Designing a nanobody against the mRNA interferase HigB

The target was the mRNA interferase HigB from Deinococcus, or possibly one domain of it: MNVIAFKTLQAFAAECPDAEASLAAWYKHVRAAEYRSFADVKADFGSADWVEGFIVFNIGGNKYRLIVSPNFTYKTFFVKHILTHRQYDNWEP

The starting binder was a nanobody of 118 residues: EVKLVESGGGLVQPGGSLRLSCAASGFTISNYVMGWYRQTPGKQRDLVADIITALITYYGDSVKGRFTISRDNTKNTVYLQMNSLKPEDTAVYYCAAQDWDSPEPSYWGQGTQVTVSS

Predicted complex (target, then binder):
């Protein structure tokens, strides 16, 4: 999958160094993959959720939520947010 | 005005090493996803590696463990260290810059030939 909003990933990794290794593992896996639907994503990321047109990934165990807008036709993930679990509890789609 | 200039290509024996350099001008590489692509005649350009941070990197399966992408922001330059080179690595290597909001690279270099001859 192509991944857009790299500035968001870069900025968050600089702010939260403990997340960087988890983001690197996520990026490596997603960049190599070709997903056709959320079902394909769920097969790779068992803890991923579909929320009102977004995919929510768990990063760093339960510490962070990576929110992505997928376009499966263009094989692209748009990174929208990287939130703590508390920030995610207040997130409105 | 925006330029990417590759260098360091050449002829090398199998098992050898090369270091490719990509000097950027007209923009700051730290604001882009920098990448290396390669192309053989009759095929599309294949992603070899890209870099977002020192840790957030990607390598194609055929080069993983042999190639290392890095960048030097003070020189505005991206590198590809290529070790344990194989004949299958023979290609034209292109540096590319991808804007954060673009689905594909916005800028390409001219390419540098790497030939691994047995």
């Amino acid at each position: 999958m192509n991944v857009i909003a790299f500035k968001t990933l870069q900025a968050f990794a600089a702010e939260c160094p403990d997340a960087e290794a988890s983001l690197a593992a996520w990026y490596k896996h997603v960049r190599a993959a070709e997903y056709r639907s959320f079902a394909d994503v769920k097969a790779d990321f068992g803890s991923a959720d579909w929320v009102e047109g977004f995919i929510v990934f768990n990063i760093g165990g339960n510490k962070y939520r990576l929110i992505v807008s997928p376009n499966f036709t263009y094989k692209t993930f748009f990174v929208k947010h990287i939130l703590t679990h508390r920030q995610y509890d207040n997130w409105e789609p | 005005e925006v330029k990417l200039v590759e260098s360091g290509g050449g002829l090398v024996q199998p098992g050898g090493s090369l270091r490719l350099s990509c000097a950027a001008s007209g923009f700051t590489i730290s604001n882009y996803v920098m990448g290396w692509y390669r192309q053989t005649p009759g095929k599309q350009r294949d992603l070899v590696a890209d870099i977002i941070t020192a840790l957030i990197t990607y390598y194609g399966d055929s080069v993983k463990g042999r190639f290392t992408i890095s960048r030097d922001n003070t020189k505005n330059t991206v590198y590809l260290q290529m070790n344990s080179l194989k004949p299958e690595d023979t290609a034209v290597y292109y540096c590319a810059a991808q804007d954060w909001d673009s689905p594909e690279p916005s800028y390409w270099g001219q390419g540098t030939q790497v030939t691994v001859s047995s």

The site on HigB was largely helical. The binder's CDR2 lay across target Phe6, Gln10 and a helical face running from Glu20 to Ala32. CDR1 also reached target Phe6 and Gln10, while CDR3 followed the target's N-terminal stretch from Asn2 to Lys7. Residues are numbered sequentially along each chain, without an antibody numbering scheme. All structures and binding outcomes described here were predicted, and none was measured. Each step made a change to the best design so far, called the reference.

The first step was Leu55→Thr in CDR2, where the leucine rested against target Glu20. The variant ranked worse than the reference. It could not be placed on the target with confidence, so its contacts were unknown. The shorter threonine may have covered less of the glutamate's hydrocarbon stem.

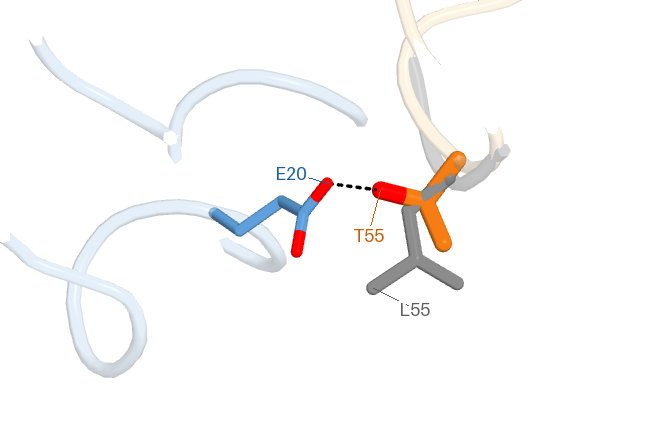
Binder Leu55→Thr is shown beside target Glu20, with the old side chain gray, the new one orange and target residues blue, as in all the close-ups. Dashes in these pictures mark polar contacts in a single prediction; only those that persist from model to model count as bonds in the text.

Leu55→Glu replaced the same leucine next to target Glu20. Computed binding went down, and no reliable pose emerged. Repulsion between two carboxylates may have contributed, although the simplest reading of both replacements was that this position preferred a nonpolar side chain.

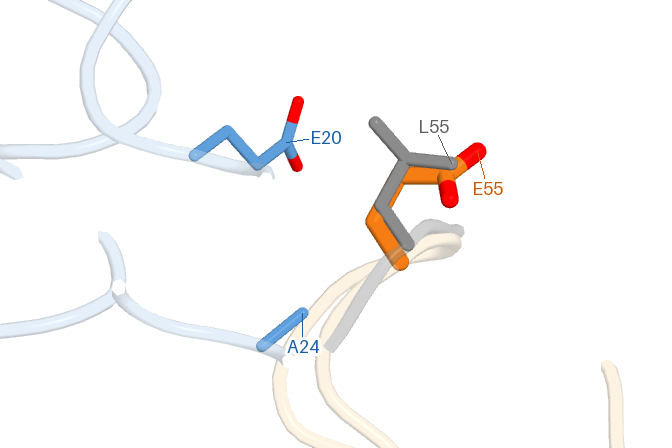
Binder Leu55→Glu is shown with target Glu20 and Ala24.

Thr53→Ile altered a CDR2 residue that lay against target Gln10 and formed a hydrogen bond with target Glu20. The change was predicted to diminish binding. The variant's position on HigB was uncertain, but isoleucine has no hydroxyl to offer a carboxylate, making the loss of that bond a likely cause.

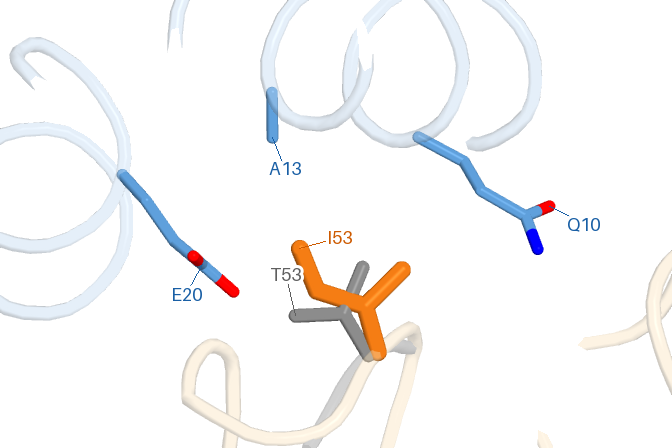
Binder Thr53→Ile appears with target Gln10, Ala13 and Glu20.

Farther along CDR2, Tyr58→Asp replaced a ring that contacted target Tyr27, Arg31 and Ala32. The result was a predicted loss, with no dependable model of the complex. An aspartate can pair with arginine, but any such attraction apparently fell short of replacing the broad surface of the ring.

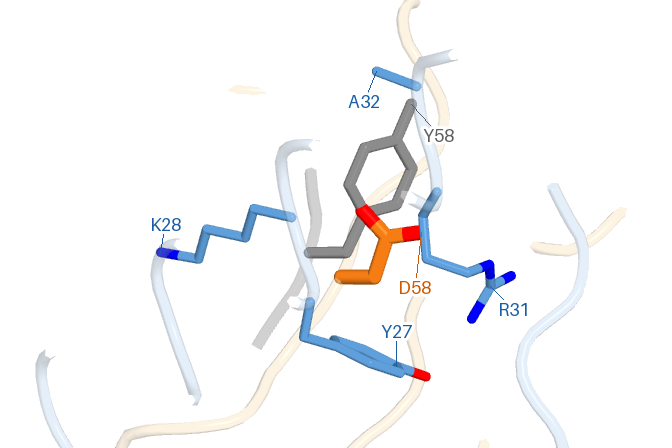
Binder Tyr58→Asp is drawn with target Tyr27, Lys28, Arg31 and Ala32.

Tyr58→Trp exchanged the same tyrosine, set against target Tyr27, Arg31 and Ala32, for a larger aromatic residue. This design ranked worse and could not be positioned reliably. Together, the two variants suggested that the site suited the particular size and shape of tyrosine, and that aromatic character alone was insufficient.

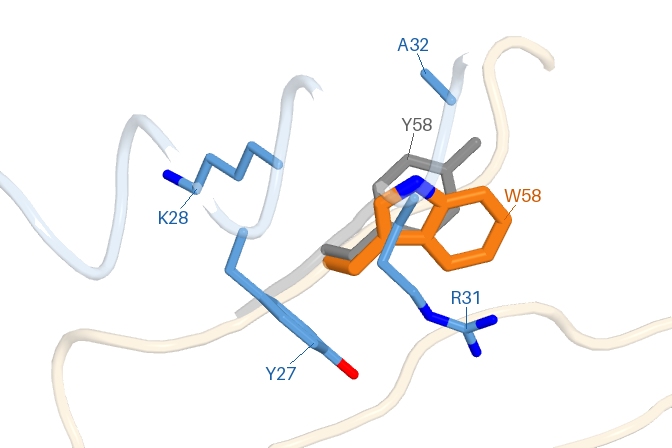
Binder Tyr58→Trp is drawn with target Tyr27, Lys28, Arg31 and Ala32.

The next step, Ile56→Met, changed a CDR2 side chain nestled among target Glu20, Ala24 and Tyr27. Computed binding fell, leaving the starting design as the reference. No trustworthy contacts were available for methionine, whose flexible, unbranched chain may have fitted the helix less snugly than isoleucine.

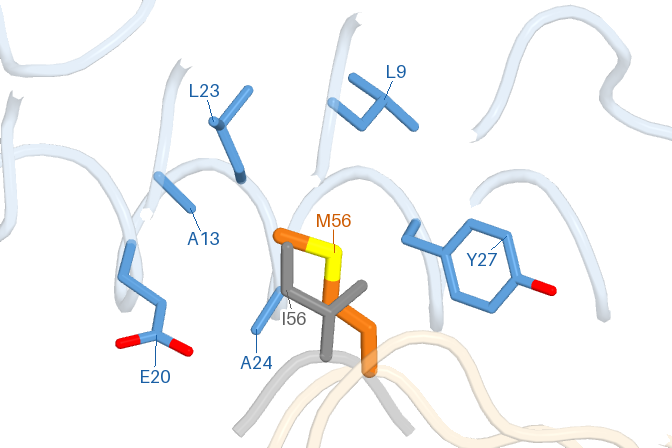
Binder Ile56→Met is shown among target Leu9, Ala13, Glu20, Leu23, Ala24 and Tyr27.

In CDR3, Trp100→Gln replaced a residue that touched target Ala5 and Lys7 and shared a backbone-to-backbone hydrogen bond with Ala5. The change was predicted to boost binding, and the variant became the reference. Glutamine preserved those interactions and added contact with target Phe6, while binder Asn31 came against target Lys7. The slimmer, polar side chain probably settled more easily where the target's loop entered a helix.

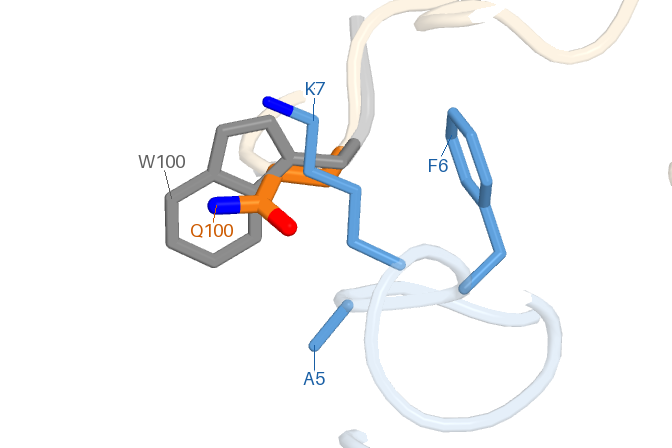
Binder Trp100→Gln appears with target Ala5, Phe6 and Lys7.

Asp50→Leu changed a CDR2 residue that formed a salt bridge with target Arg31 and both touched and hydrogen-bonded to target Tyr27. The predicted loss was large, and the complex had no convincing arrangement. Leucine resembles aspartate in shape but can make neither polar interaction, which pointed to the carboxylate as the important feature.

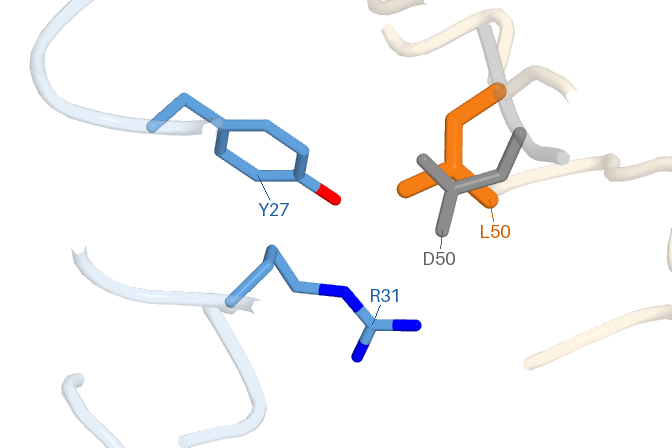
Binder Asp50→Leu is shown beside target Tyr27 and Arg31.

Nearby, Ile52→Tyr replaced a side chain lying among target Phe6, Gln10 and Tyr27, at a position whose backbone hydrogen-bonded to Gln10. The variant ranked far worse. Its pose was unresolved, but a plausible explanation was that a long, rigid ring could not fit the space that isoleucine had filled between three target residues.

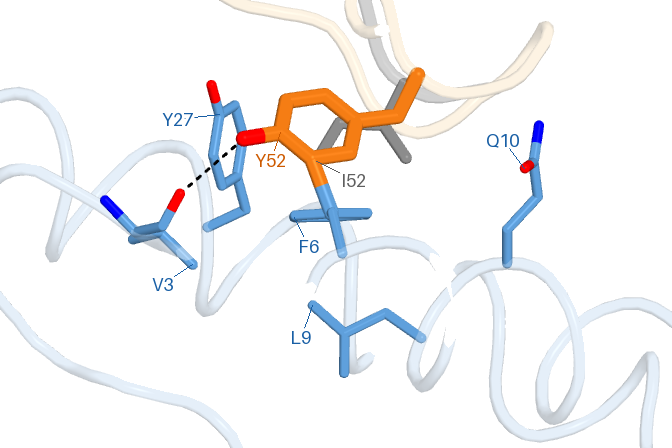
Binder Ile52→Tyr is drawn with target Val3, Phe6, Leu9, Gln10 and Tyr27.

In CDR1, Val33→Leu lengthened a side chain that leaned on target Phe6. Computed binding went up, and Leu33 joined Gln100 in the reference. Leucine still met Phe6, although contacts between binder Asn31 and target Lys7, and between binder Pro103 and target Ile4, disappeared. Its extra reach may have improved the fit against the phenyl ring enough to outweigh them.

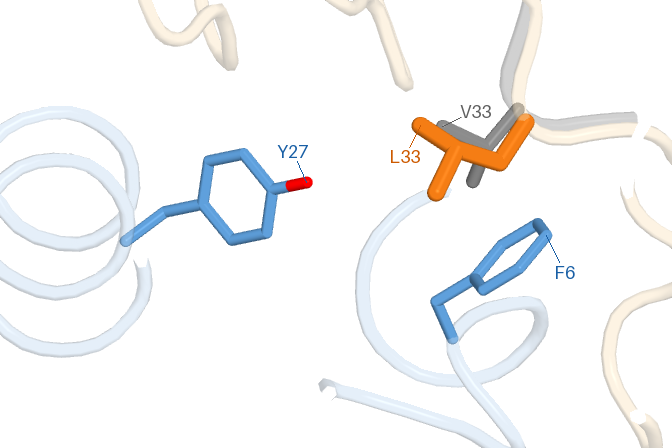
Binder Val33→Leu appears with target Phe6 and Tyr27.

Asn31→Pro altered a CDR1 residue that only grazed target Phe6 and Gln10. The design ranked better, so this change was also carried forward. Proline made equally little contact, but over in CDR2 the backbone of binder Thr57 gained a hydrogen bond to target Lys28. Because proline restricts backbone motion, it may have acted indirectly, shaping CDR1 and adjusting how the whole nanobody sat.

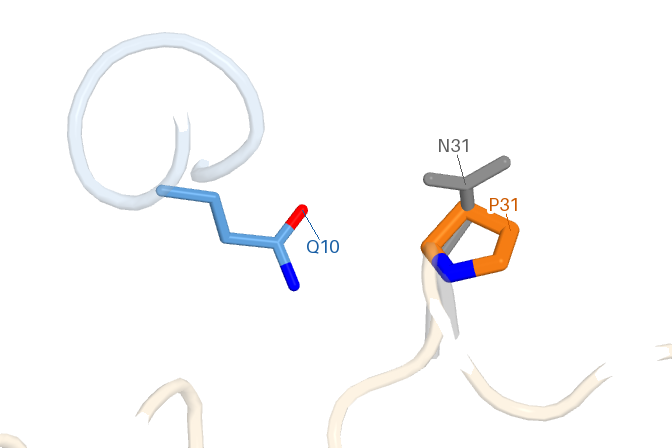
Binder Asn31→Pro is shown near target Gln10.

At the neighboring position, Tyr32→Glu replaced a ring that had only marginal contact with target Phe6 and Gln10. A predicted loss followed. Glutamate remained at the fringe of the same residues, while binder Thr57 lost the backbone and side-chain hydrogen bonds that it made to target Lys28 in the reference. The tyrosine may therefore have supported the arrangement of the loops despite scarcely meeting HigB.

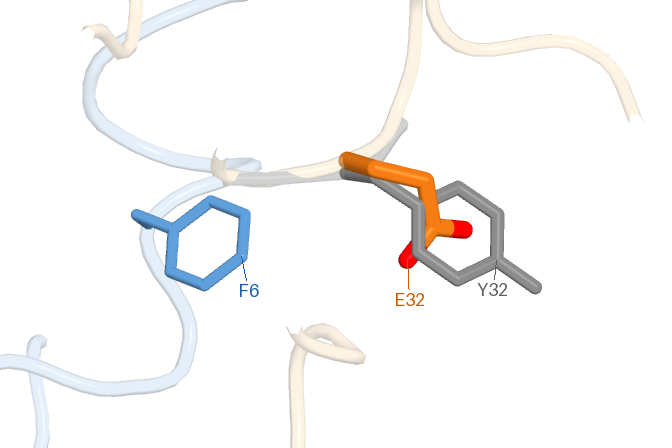
Binder Tyr32→Glu is shown near target Phe6.

Ser102→Ile changed a CDR3 residue that just brushed target Ile4. Computed binding stayed about the same, and the reference kept its serine. The new isoleucine made similarly slight contact, presumably lying too far out for its added hydrophobic surface to matter.

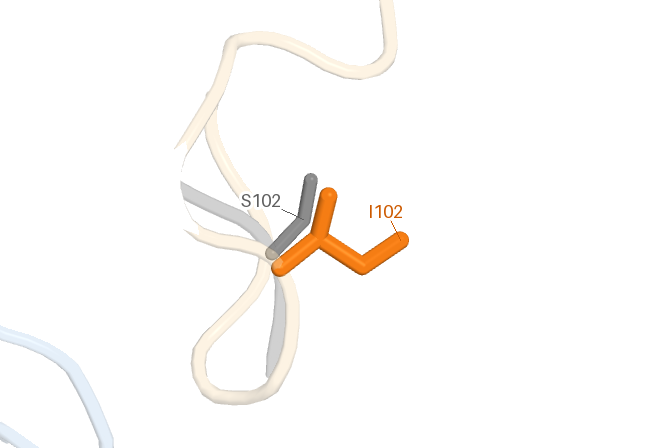
Binder Ser102→Ile is shown with no target residue near enough to be drawn.

Gln100→Leu came next in CDR3. In the current reference, the glutamine retained its backbone bond to target Ala5 and its contacts with Ala5, Phe6 and Lys7, and its side chain also hydrogen-bonded to target Gln10 and the backbone of Phe6 and Lys7. Computed binding dropped sharply with the change. Leucine still touched Phe6 and Lys7 but made none of those hydrogen bonds. Binder Thr57 also lost its bonds to target Lys28 and binder Pro103 parted from target Asn2, although binder Ile56 regained contact with target Glu20. Since both tryptophan and leucine ranked below glutamine, its advantage probably lay in an amide that could both donate and accept hydrogen bonds, beyond any benefit of size.

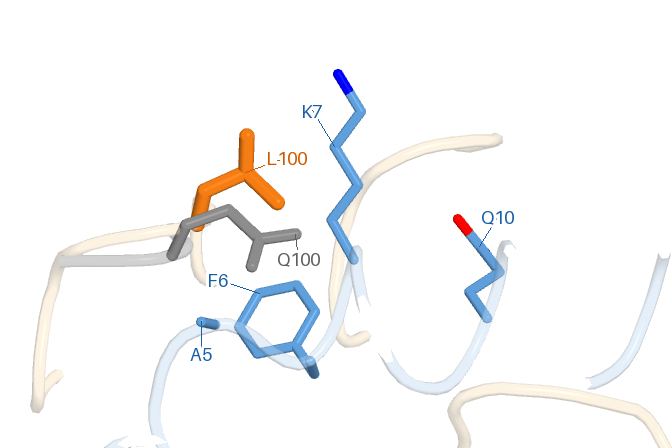
Binder Gln100→Leu is drawn with target Ala5, Phe6, Lys7 and Gln10.

Asp99→Glu extended a CDR3 side chain that hardly reached target Phe6. The variant ranked about level with the reference and was not adopted. Glutamate stayed just as peripheral, so an extra methylene with the same charge apparently altered little.

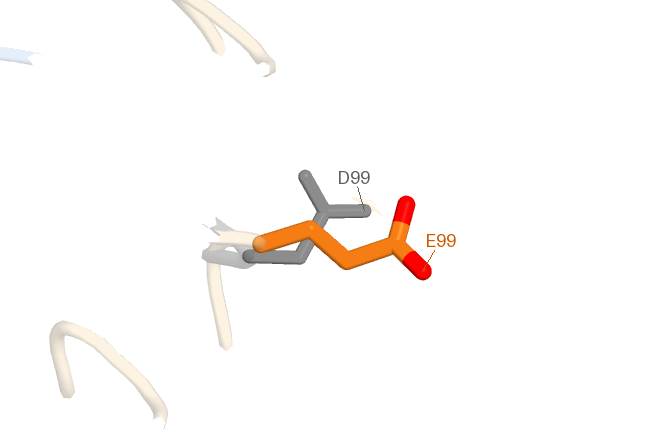
Binder Asp99→Glu appears without target residues, none being close enough to draw.

Thr53→Pro revisited the CDR2 threonine that contacted target Gln10 and hydrogen-bonded to target Glu20. The change was predicted to diminish binding greatly, and no secure placement was found. Like isoleucine at this position, proline removed the hydroxyl. It also removed the backbone NH and constrained the loop, which might explain the heavier penalty.

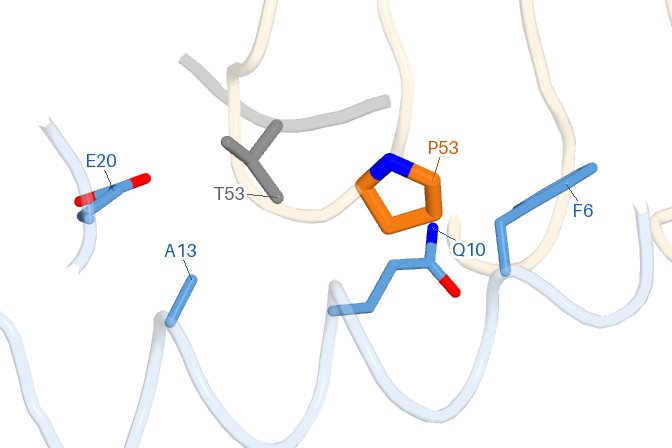
Binder Thr53→Pro, overlaid on the pose of the reference, is shown with target Phe6, Gln10, Ala13 and Glu20.

The best design overall carried Asn31→Pro/Val33→Leu/Trp100→Gln. It ranked far better than the starting nanobody, and its interface was predicted with moderate confidence.

Its sequence was: EVKLVESGGGLVQPGGSLRLSCAASGFTISPYLMGWYRQTPGKQRDLVADIITALITYYGDSVKGRFTISRDNTKNTVYLQMNSLKPEDTAVYYCAAQDQDSPEPSYWGQGTQVTVSS

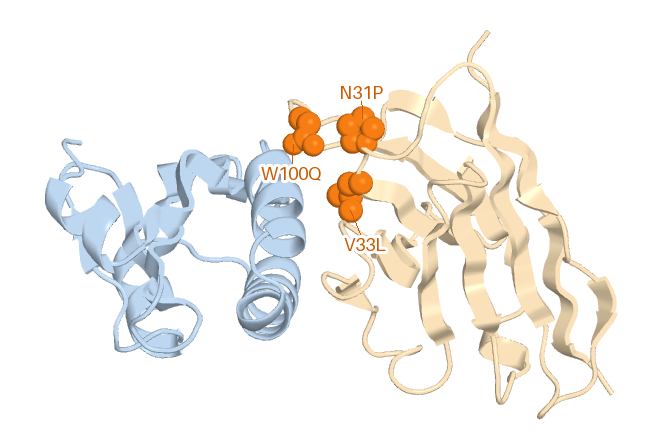
The whole final complex is shown with HigB in pale blue, the nanobody in pale orange and the side chains that differ from the start as orange spheres.

Taken together, the predictions favored keeping the original CDR2 against the target's helical face. Its most sensitive positions called for a carboxylate at binder Asp50 facing target Tyr27 and Arg31, a compact aliphatic side chain at binder Ile52 among target Phe6, Gln10 and Tyr27, and a hydroxyl at binder Thr53 for target Glu20. Binder Leu55, Ile56 and Tyr58 supplied the surrounding packing and outranked every replacement tried. The reasons remained inferences, because none of the CDR2 variants gave a reliable pose.

In the other loops, the predictions favored glutamine at binder position 100 to bond with the target's backbone and Gln10, leucine at 33 to cover target Phe6, and proline at 31 beside a retained Tyr32. The changes tried at peripheral binder positions 99 and 102 made little difference. The predictions weighed most heavily against swapping the polar groups at binder positions 50 and 100 for hydrocarbon, putting a bulky ring at 52, or introducing proline at 53.